Scientist: How does a binder grip a mostly helical surface where small alanines and valines lie among long polar and charged side chains? That is the problem posed by this site on 4-oxalocrotonate tautomerase from Novimethylophilus sp.

The target is: MPCLRIETTQGWLEGRSAELFARVDAALCQVLKVPPHDSLIRLNEYPEEKLYRPVSASKCHTFIEVALFAGRTLETKRALHATLTQVIVDLGAAEDDVTIALYEVALDNWGIRGGRPASEFSFGFPITI

The starting nanobody is: QVQLVETGGGLVQPGGSLRLSCAASGFTFDLILMGWARQVPGKGLEWVSYIFFDSDIGYQDSVKGRFTISRDNAKSTVYLQMNSLKPEDTAVYYCATFLLLGPNSVLINSWGQGTQVTVSS

Predicted structure:
Amino acid sequence: MPCLRIETTQGWLEGRSAELFARVDAALCQVLKVPPHDSLIRLNEYPEEKLYRPVSASKCHTFIEVALFAGRTLETKRALHATLTQVIVDLGAAEDDVTIALYEVALDNWGIRGGRPASEFSFGFPITI
Amino acid sequence: QVQLVETGGGLVQPGGSLRLSCAASGFTFDLILMGWARQVPGKGLEWVSYIFFDSDIGYQDSVKGRFTISRDNAKSTVYLQMNSLKPEDTAVYYCATFLLLGPNSVLINSWGQGTQVTVSS
Repeated sequence: MPCLRIETTQGWLEGRSAELFARVDAALCQVLKVPPHDSLIRLNEYPEEKLYRPVSASKCHTFIEVALFAGRTLETKRALHATLTQVIVDLGAAEDDVTIALYEVALDNWGIRGGRPASEFSFGFPITI
Repeated sequence: QVQLVETGGGLVQPGGSLRLSCAASGFTFDLILMGWARQVPGKGLEWVSYIFFDSDIGYQDSVKGRFTISRDNAKSTVYLQMNSLKPEDTAVYYCATFLLLGPNSVLINSWGQGTQVTVSS
């Protein structure tokens, strides 16, 4: 159950939030092998004056935070970085405008299904890939 | 910048075989979902097969058992071995980058110039 926050400047997405969500969810399924529609994805768009960007960034600069189950391999995380970057680029950003942070959260630290640690459940998808 | 160059098309008789190759550059080849799409005359672009870094492989139902996708990461090359070719396989074949939207739903992001495959008596 990945939880994402996507932050960028207002305007350049031109109201394509539904398309963004669908493509991001597809990327998570493709790379992490999680079920479709299992992820929480949030988009925050800021007015230009409310977002301080790195000097090299354009208005399309996009920061993606991903909280995910710990245990993925470096190879899978590399694929996640690459695939999420391509999703944002295909919507109109440059590759250098995308920054991603992955927060690996141990299963004991996820409260799910009525407030129980995720470590108490079996999942129908691999988590150590 | 993504660049994809297809080769290996041609004219072949029904039941024959062809091997398509795709040279890729300008991106992290081995980390992106790649595959083949085709444009059959009078129809739109349809996906044919895909391959991912973790050996996740898919085929369109109409080509299962006849086509085999593979890749050589050292050469940044994707292949499509097409056996038992039928006239309905006649199309322009494109190497492409993909995003899987669902079990039988694929977004085709970038593609090359294509290579013609003609299956005819």

Colleague: Every structure and outcome here is a computed prediction, unconfirmed by experiment. Numbering runs sequentially along each chain, without an antibody scheme. Each round mutates the baseline, the best binder so far.

Scientist: Begin with F52P in CDR2, where the phenylalanine rests against the target's Q30 and V31. What does it do to the interaction?

Colleague: It is predicted to loosen it greatly, leaving no reliable binding arrangement. Proline removes the aromatic ring and constrains the backbone, and either could be responsible.

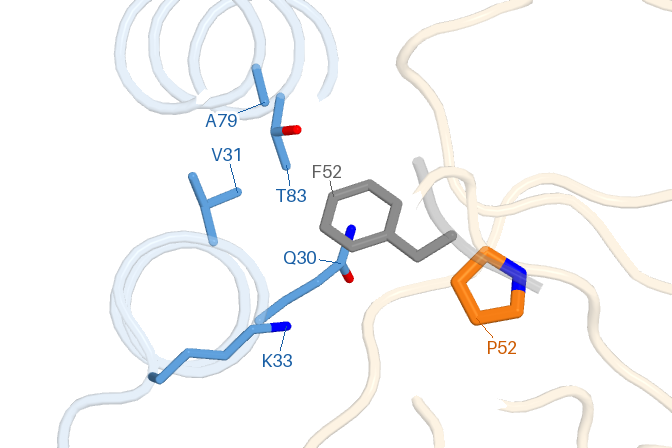
F52P near target Q30, V31 and K33, with the old side chain gray, the new one orange and target residues blue. In every panel, a dashed line is a polar contact in that particular model; the description keeps to bonds found in a majority of the models.

Scientist: Rank F52L/L107E against the baseline. Besides that same ring, it replaces a CDR3 leucine lying against target R23.

Colleague: The baseline is predicted to bind far more strongly. The variant cannot be placed with confidence, so nothing supports the salt bridge one might expect between glutamate and R23.

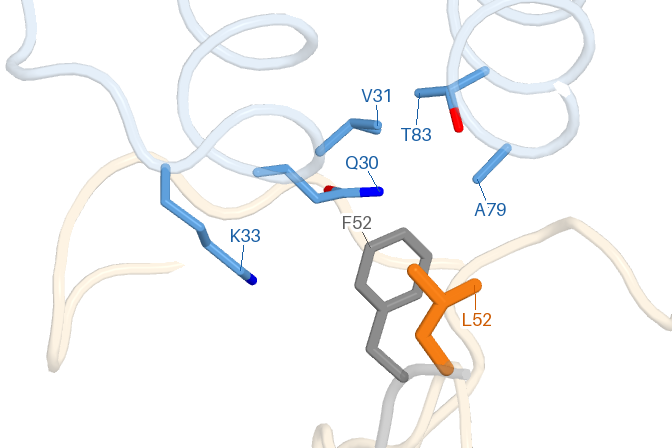
F52L with target Q30, V31 and K33.

Scientist: What affinity change is expected for L33N/L99A? L33 in CDR1 touches target Q30, and L99 in CDR3 covers target R23, A26 and A27.

Colleague: None to speak of, so the baseline stays. Binder N33 grazes target K33 and A99 has no lasting contact, but the nanobody shifts. Its F53 meets target K33 and V34, and its I108 forms a backbone hydrogen bond with target F121, perhaps offsetting the losses.

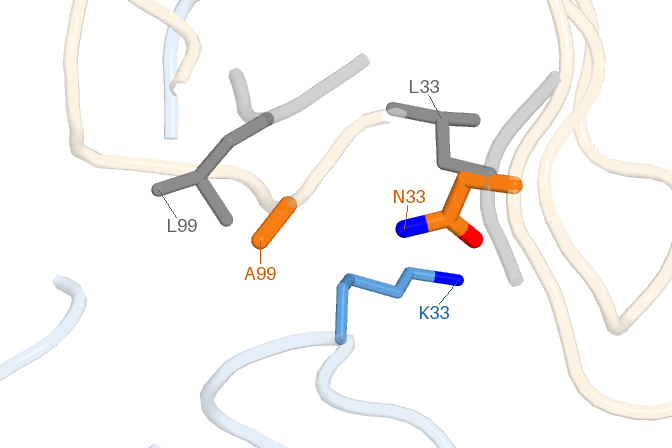
L33N/L99A near target K33, with the old binder laid onto the new pose.

Scientist: What's the verdict on F52Q, which puts an amide in place of the ring beside target Q30 and V31?

Colleague: Unfavourable, with weaker predicted binding and an uncertain placement. A flexible polar side chain probably covers the valine less well.

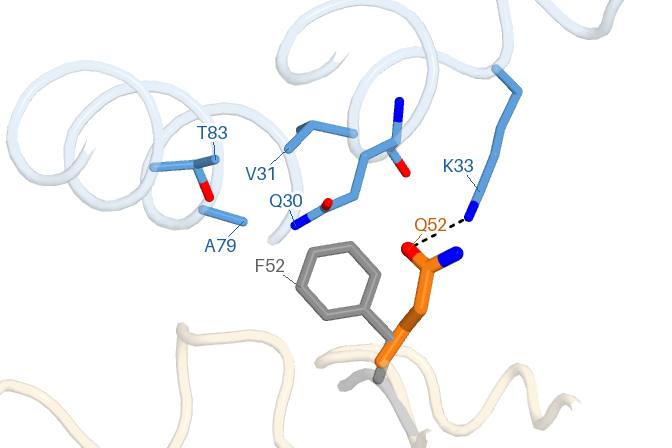
F52Q with target Q30, V31 and K33.

Scientist: What does D54E/D56I/F98L/L99I do? Both CDR2 aspartates form salt bridges with target K33, F98 skims target Q30, and L99 covers target R23, A26 and A27.

Colleague: It loosens the modelled interaction greatly, and no dependable pose emerges. Removing one carboxylate and extending the other may spoil the pairing with K33, though the CDR3 mutations could matter too.

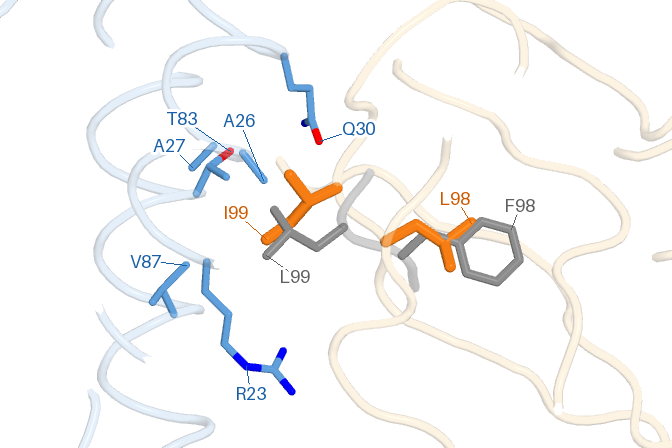
F98L/L99I with target R23, A26, A27 and Q30.

Scientist: Which is predicted to bind more strongly, the baseline or D56S/L99W? Again this changes a partner of target K33 and the leucine over target A26 and A27.

Colleague: The baseline, by a wide predicted margin. The variant's position is unresolved, but serine lacks the charge for a salt bridge, and tryptophan may be too bulky against the helix.

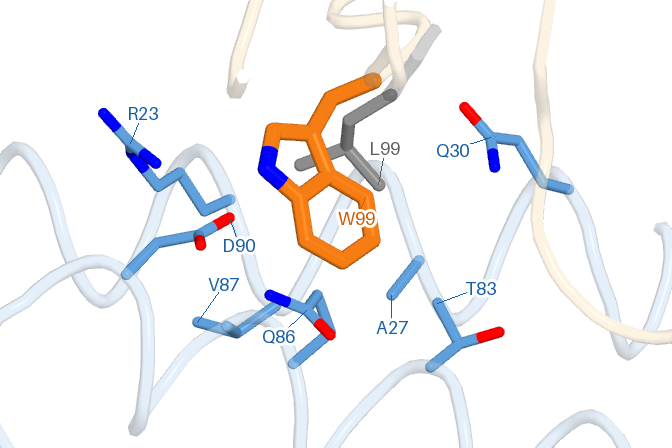
L99W with target R23, A27, Q30 and V87.

Scientist: What is the expected affinity change for F53M/D54F/D56H/L99Y? F53 contacts target E75 and A79, and the others are the aspartate pair and that same leucine.

Colleague: A large decrease, with no trustworthy placement. Losing both acidic partners of target K33 is a plausible cause, inseparable here from the other mutations.

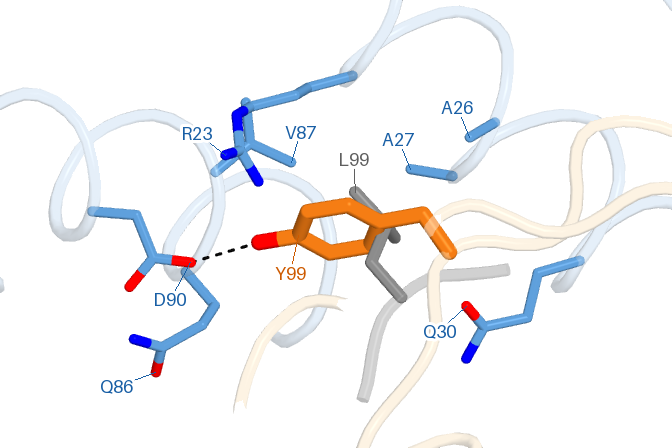
L99Y with target R23, A26, A27 and V87.

Scientist: What's the verdict on L31Y/L107Y? L31 in CDR1 lies against target R78, A79 and A82, and L107 against target R23.

Colleague: Favourable: predicted binding improves, and this becomes the baseline. The pose shifts, with Y31 lying along target E75, R78 and A79 and hydrogen bonding to R78. Y107 keeps the contact with target R23 and adds a hydrogen bond. Tyrosine may suit arginine by offering a ring for its stem and a hydroxyl for its tip, but neither mutation can be credited alone.

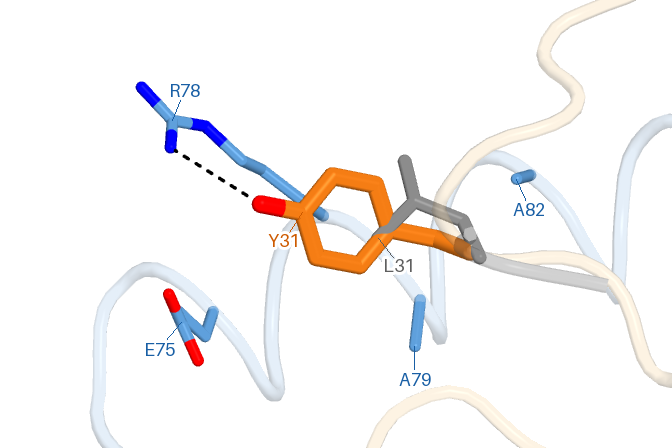
L31Y with target E75, R78, A79 and A82.

Scientist: What does Y31S/L33S/F52Y/D54P do? It alters the new tyrosine by target R78, the leucine and phenylalanine on target Q30, and an aspartate paired with target K33.

Colleague: The predicted interaction becomes much looser, without a clear binding mode. The serines offer less surface and proline removes a charge, so several contacts may fail together.

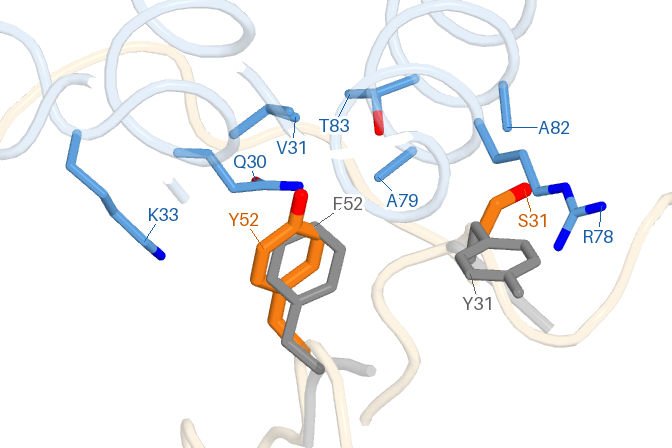
Y31S/F52Y laid onto the earlier pose, with target Q30, V31, R78 and A79.

Scientist: Rank F27Y/Y31H/F52Y/L101F against the baseline. F27 and L101 only brush target E95 and A26, respectively, while Y31 and F52 sit against target R78 and V31.

Colleague: The baseline is expected to bind far more strongly, and the variant has no convincing pose. Both this round and the previous one replace Y31 and add a hydroxyl to F52, which casts suspicion on those changes without isolating either.

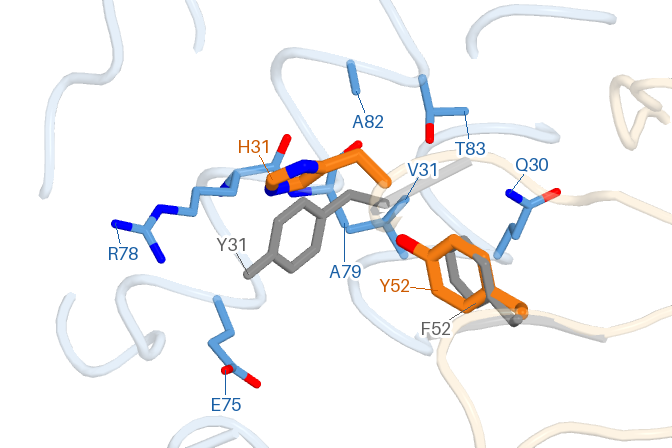
Y31H/F52Y laid onto the earlier pose, with target Q30, V31, E75 and R78.

Scientist: What affinity change is expected from I32T/L33K/L100K/N109R? I32 touches target A82 and Q86, L33 meets target Q30, L100 makes a backbone hydrogen bond to that glutamine, and N109 rests against target D90.

Colleague: A large decrease, with the binder's placement in doubt. Although arginine could in principle pair with D90, lysines replacing leucines may be costly to bury.

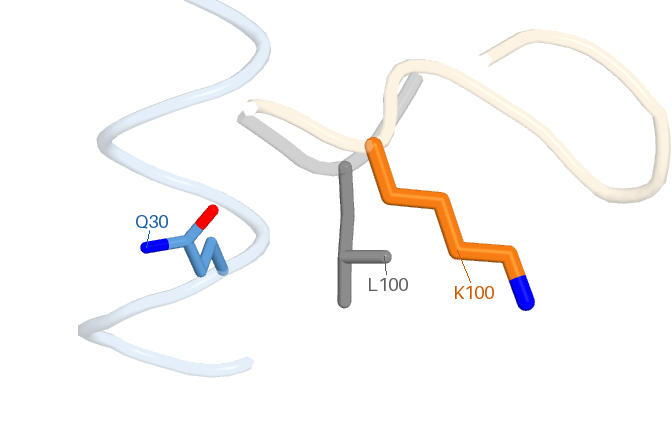
L100K laid onto the earlier pose, with target Q30.

Scientist: What's the verdict on F52L alone? The side chain facing target Q30 and V31 stays hydrophobic.

Colleague: Unfavourable, with weaker computed binding. Leucine makes no sustained contact, and binder D54 loses its salt bridge to target K33. The ring seems to supply reach and may help position the loop.

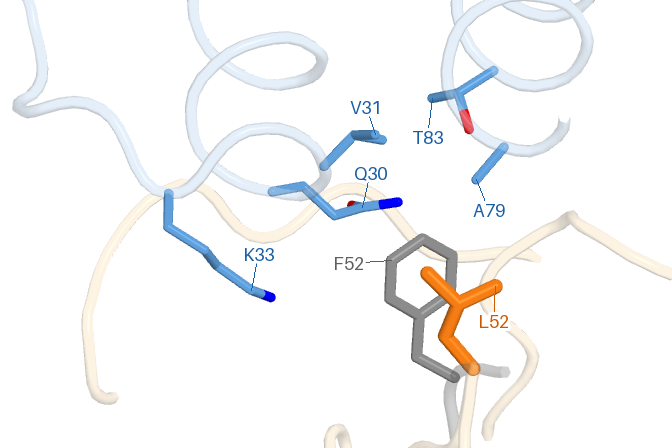
F52L beside target Q30, V31 and K33.

Scientist: What does T28N do? This CDR1 threonine touches target A82.

Colleague: It tightens the predicted interaction and joins the baseline. Asparagine touches the same alanine, so the contacts don't explain the gain.

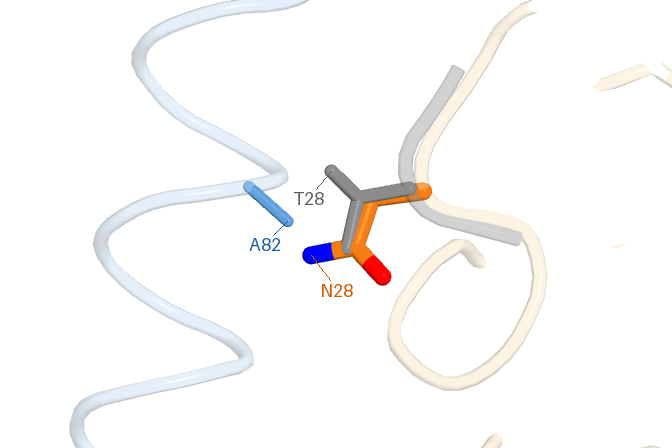
T28N with target A82.

Scientist: Rank I32Y against that baseline. The isoleucine sits against target A82 and Q86.

Colleague: The baseline is predicted to be far stronger. The variant is modelled in a different pose, with Y32 against target P35, suggesting that the larger ring doesn't fit where isoleucine does.

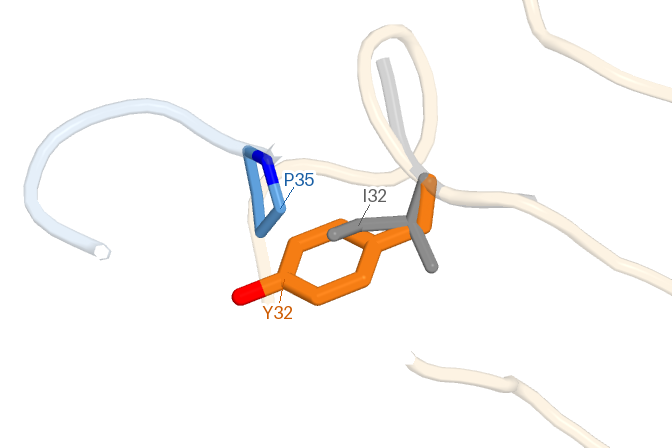
I32Y near target P35, with the old binder laid onto the new pose.

Scientist: With N28 in place, what affinity change is expected for F52L, at the contact with target Q30 and V31?

Colleague: A decrease. Leucine again fails to hold contact, and the bridge from D54 to target K33 disappears. Binder Y31 also loses its packing and a hydrogen bond with target E75, so the disturbance appears to reach CDR1.

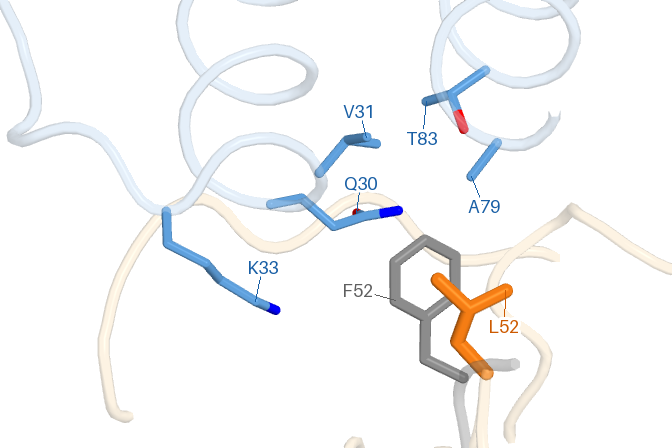
F52L with target Q30, V31, K33 and A79.

Scientist: What's the verdict on N109A, which trims the CDR3 asparagine resting against target D90?

Colleague: Favourable: modelled binding improves, and the mutation is kept. Alanine scarcely reaches D90, and no new contact accounts for the gain. Possibly it avoids the cost of partly burying an amide.

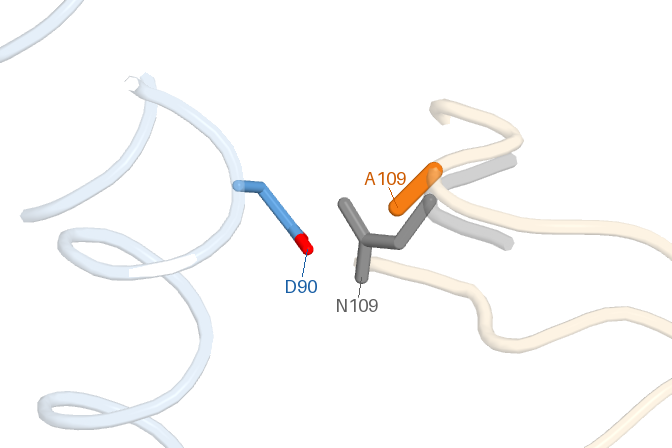
N109A with target D90.

Scientist: What does L33A/D54G/L100I/Y107I do? L33 and the backbone of L100 engage target Q30, D54 pairs with target K33, and Y107 lies against target R23 and hydrogen bonds to it.

Colleague: It tightens the predicted interaction, and all four mutations carry forward. A33 only grazes Q30, G54 has no persistent contact, and I107 touches R23 without the hydrogen bond. However, I100 adds packing and a backbone-to-backbone hydrogen bond with Q30. The backbone of Y31 also bonds to target T83, L99 reaches target V87, and L101 settles against target A26. A closer overall fit may outweigh the losses, though no mutation's share is isolated.

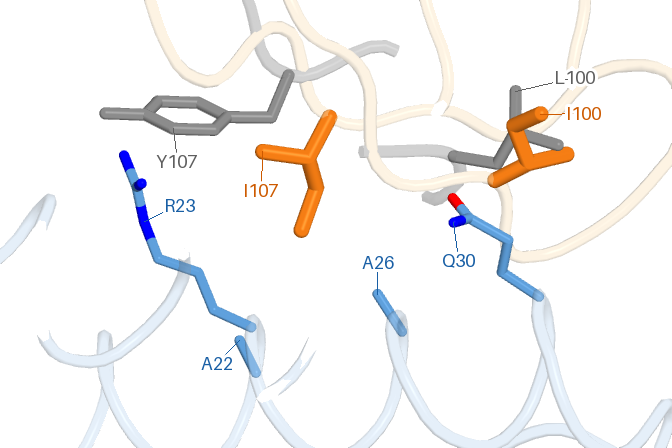
L100I/Y107I with target A22, R23, A26 and Q30.

Scientist: Rank L99Q/L101V against the baseline. L99 now covers target R23, A26, A27 and V87, and L101 touches target A26.

Colleague: The baseline is predicted to bind far more strongly. Q99 hydrogen bonds to R23, including its backbone, and still touches R23 and A26, but gives up A27 and V87. V101 contacts target A26 and P36. The new polar bonds probably don't repay the lost nonpolar contact, though the valine may contribute to the drop.

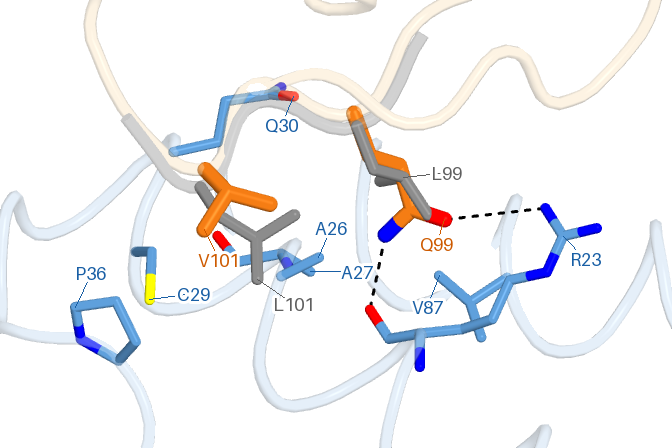
L99Q/L101V with target R23, A26, A27, P36 and V87.

Scientist: Which design comes out best overall?

Colleague: The one carrying T28N/L31Y/L33A/D54G/L100I/L107I/N109A. It is predicted to bind far better than the start, with a confidently modelled interface.

Its sequence is: QVQLVETGGGLVQPGGSLRLSCAASGFNFDYIAMGWARQVPGKGLEWVSYIFFGSDIGYQDSVKGRFTISRDNAKSTVYLQMNSLKPEDTAVYYCATFLILGPNSVIIASWGQGTQVTVSS

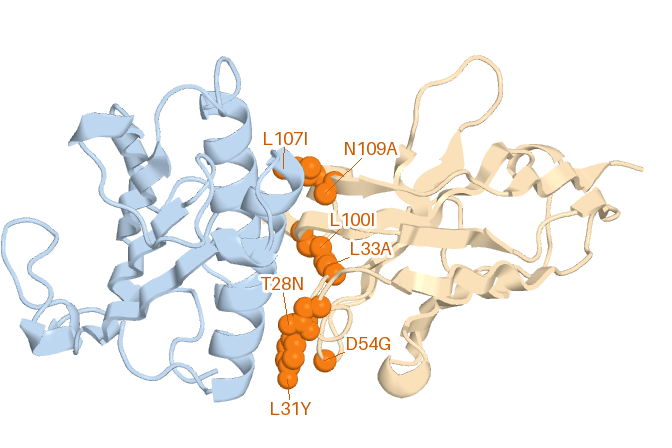
The whole final complex, with the target pale blue, the binder pale orange and side chains that differ from the start as orange spheres.

Scientist: So what does this target want from a binder?

Colleague: The predictions favour closely fitted hydrophobic side chains, supported by a few polar contacts. The clearest cases are binder F52 against target Q30 and V31, and binder I32 against target A82 and Q86. Single mutations also support asparagine at binder position 28 and alanine at 109.

Evidence from combined mutations favours Y31 along target E75, R78 and A79, and an aliphatic CDR3 surface: L99 across target R23, A26, A27 and V87, with I100, L101 and I107 against target Q30, A26 and R23, respectively. The best design also keeps F53 against target E75 and D56 paired with target K33, while D54 can go in that setting.

The predictions argue against replacing F52, even with leucine, and against tyrosine at 32. More tentatively, they discourage losing D56, putting a large ring or glutamine at 99, and adding positive charges around target Q30.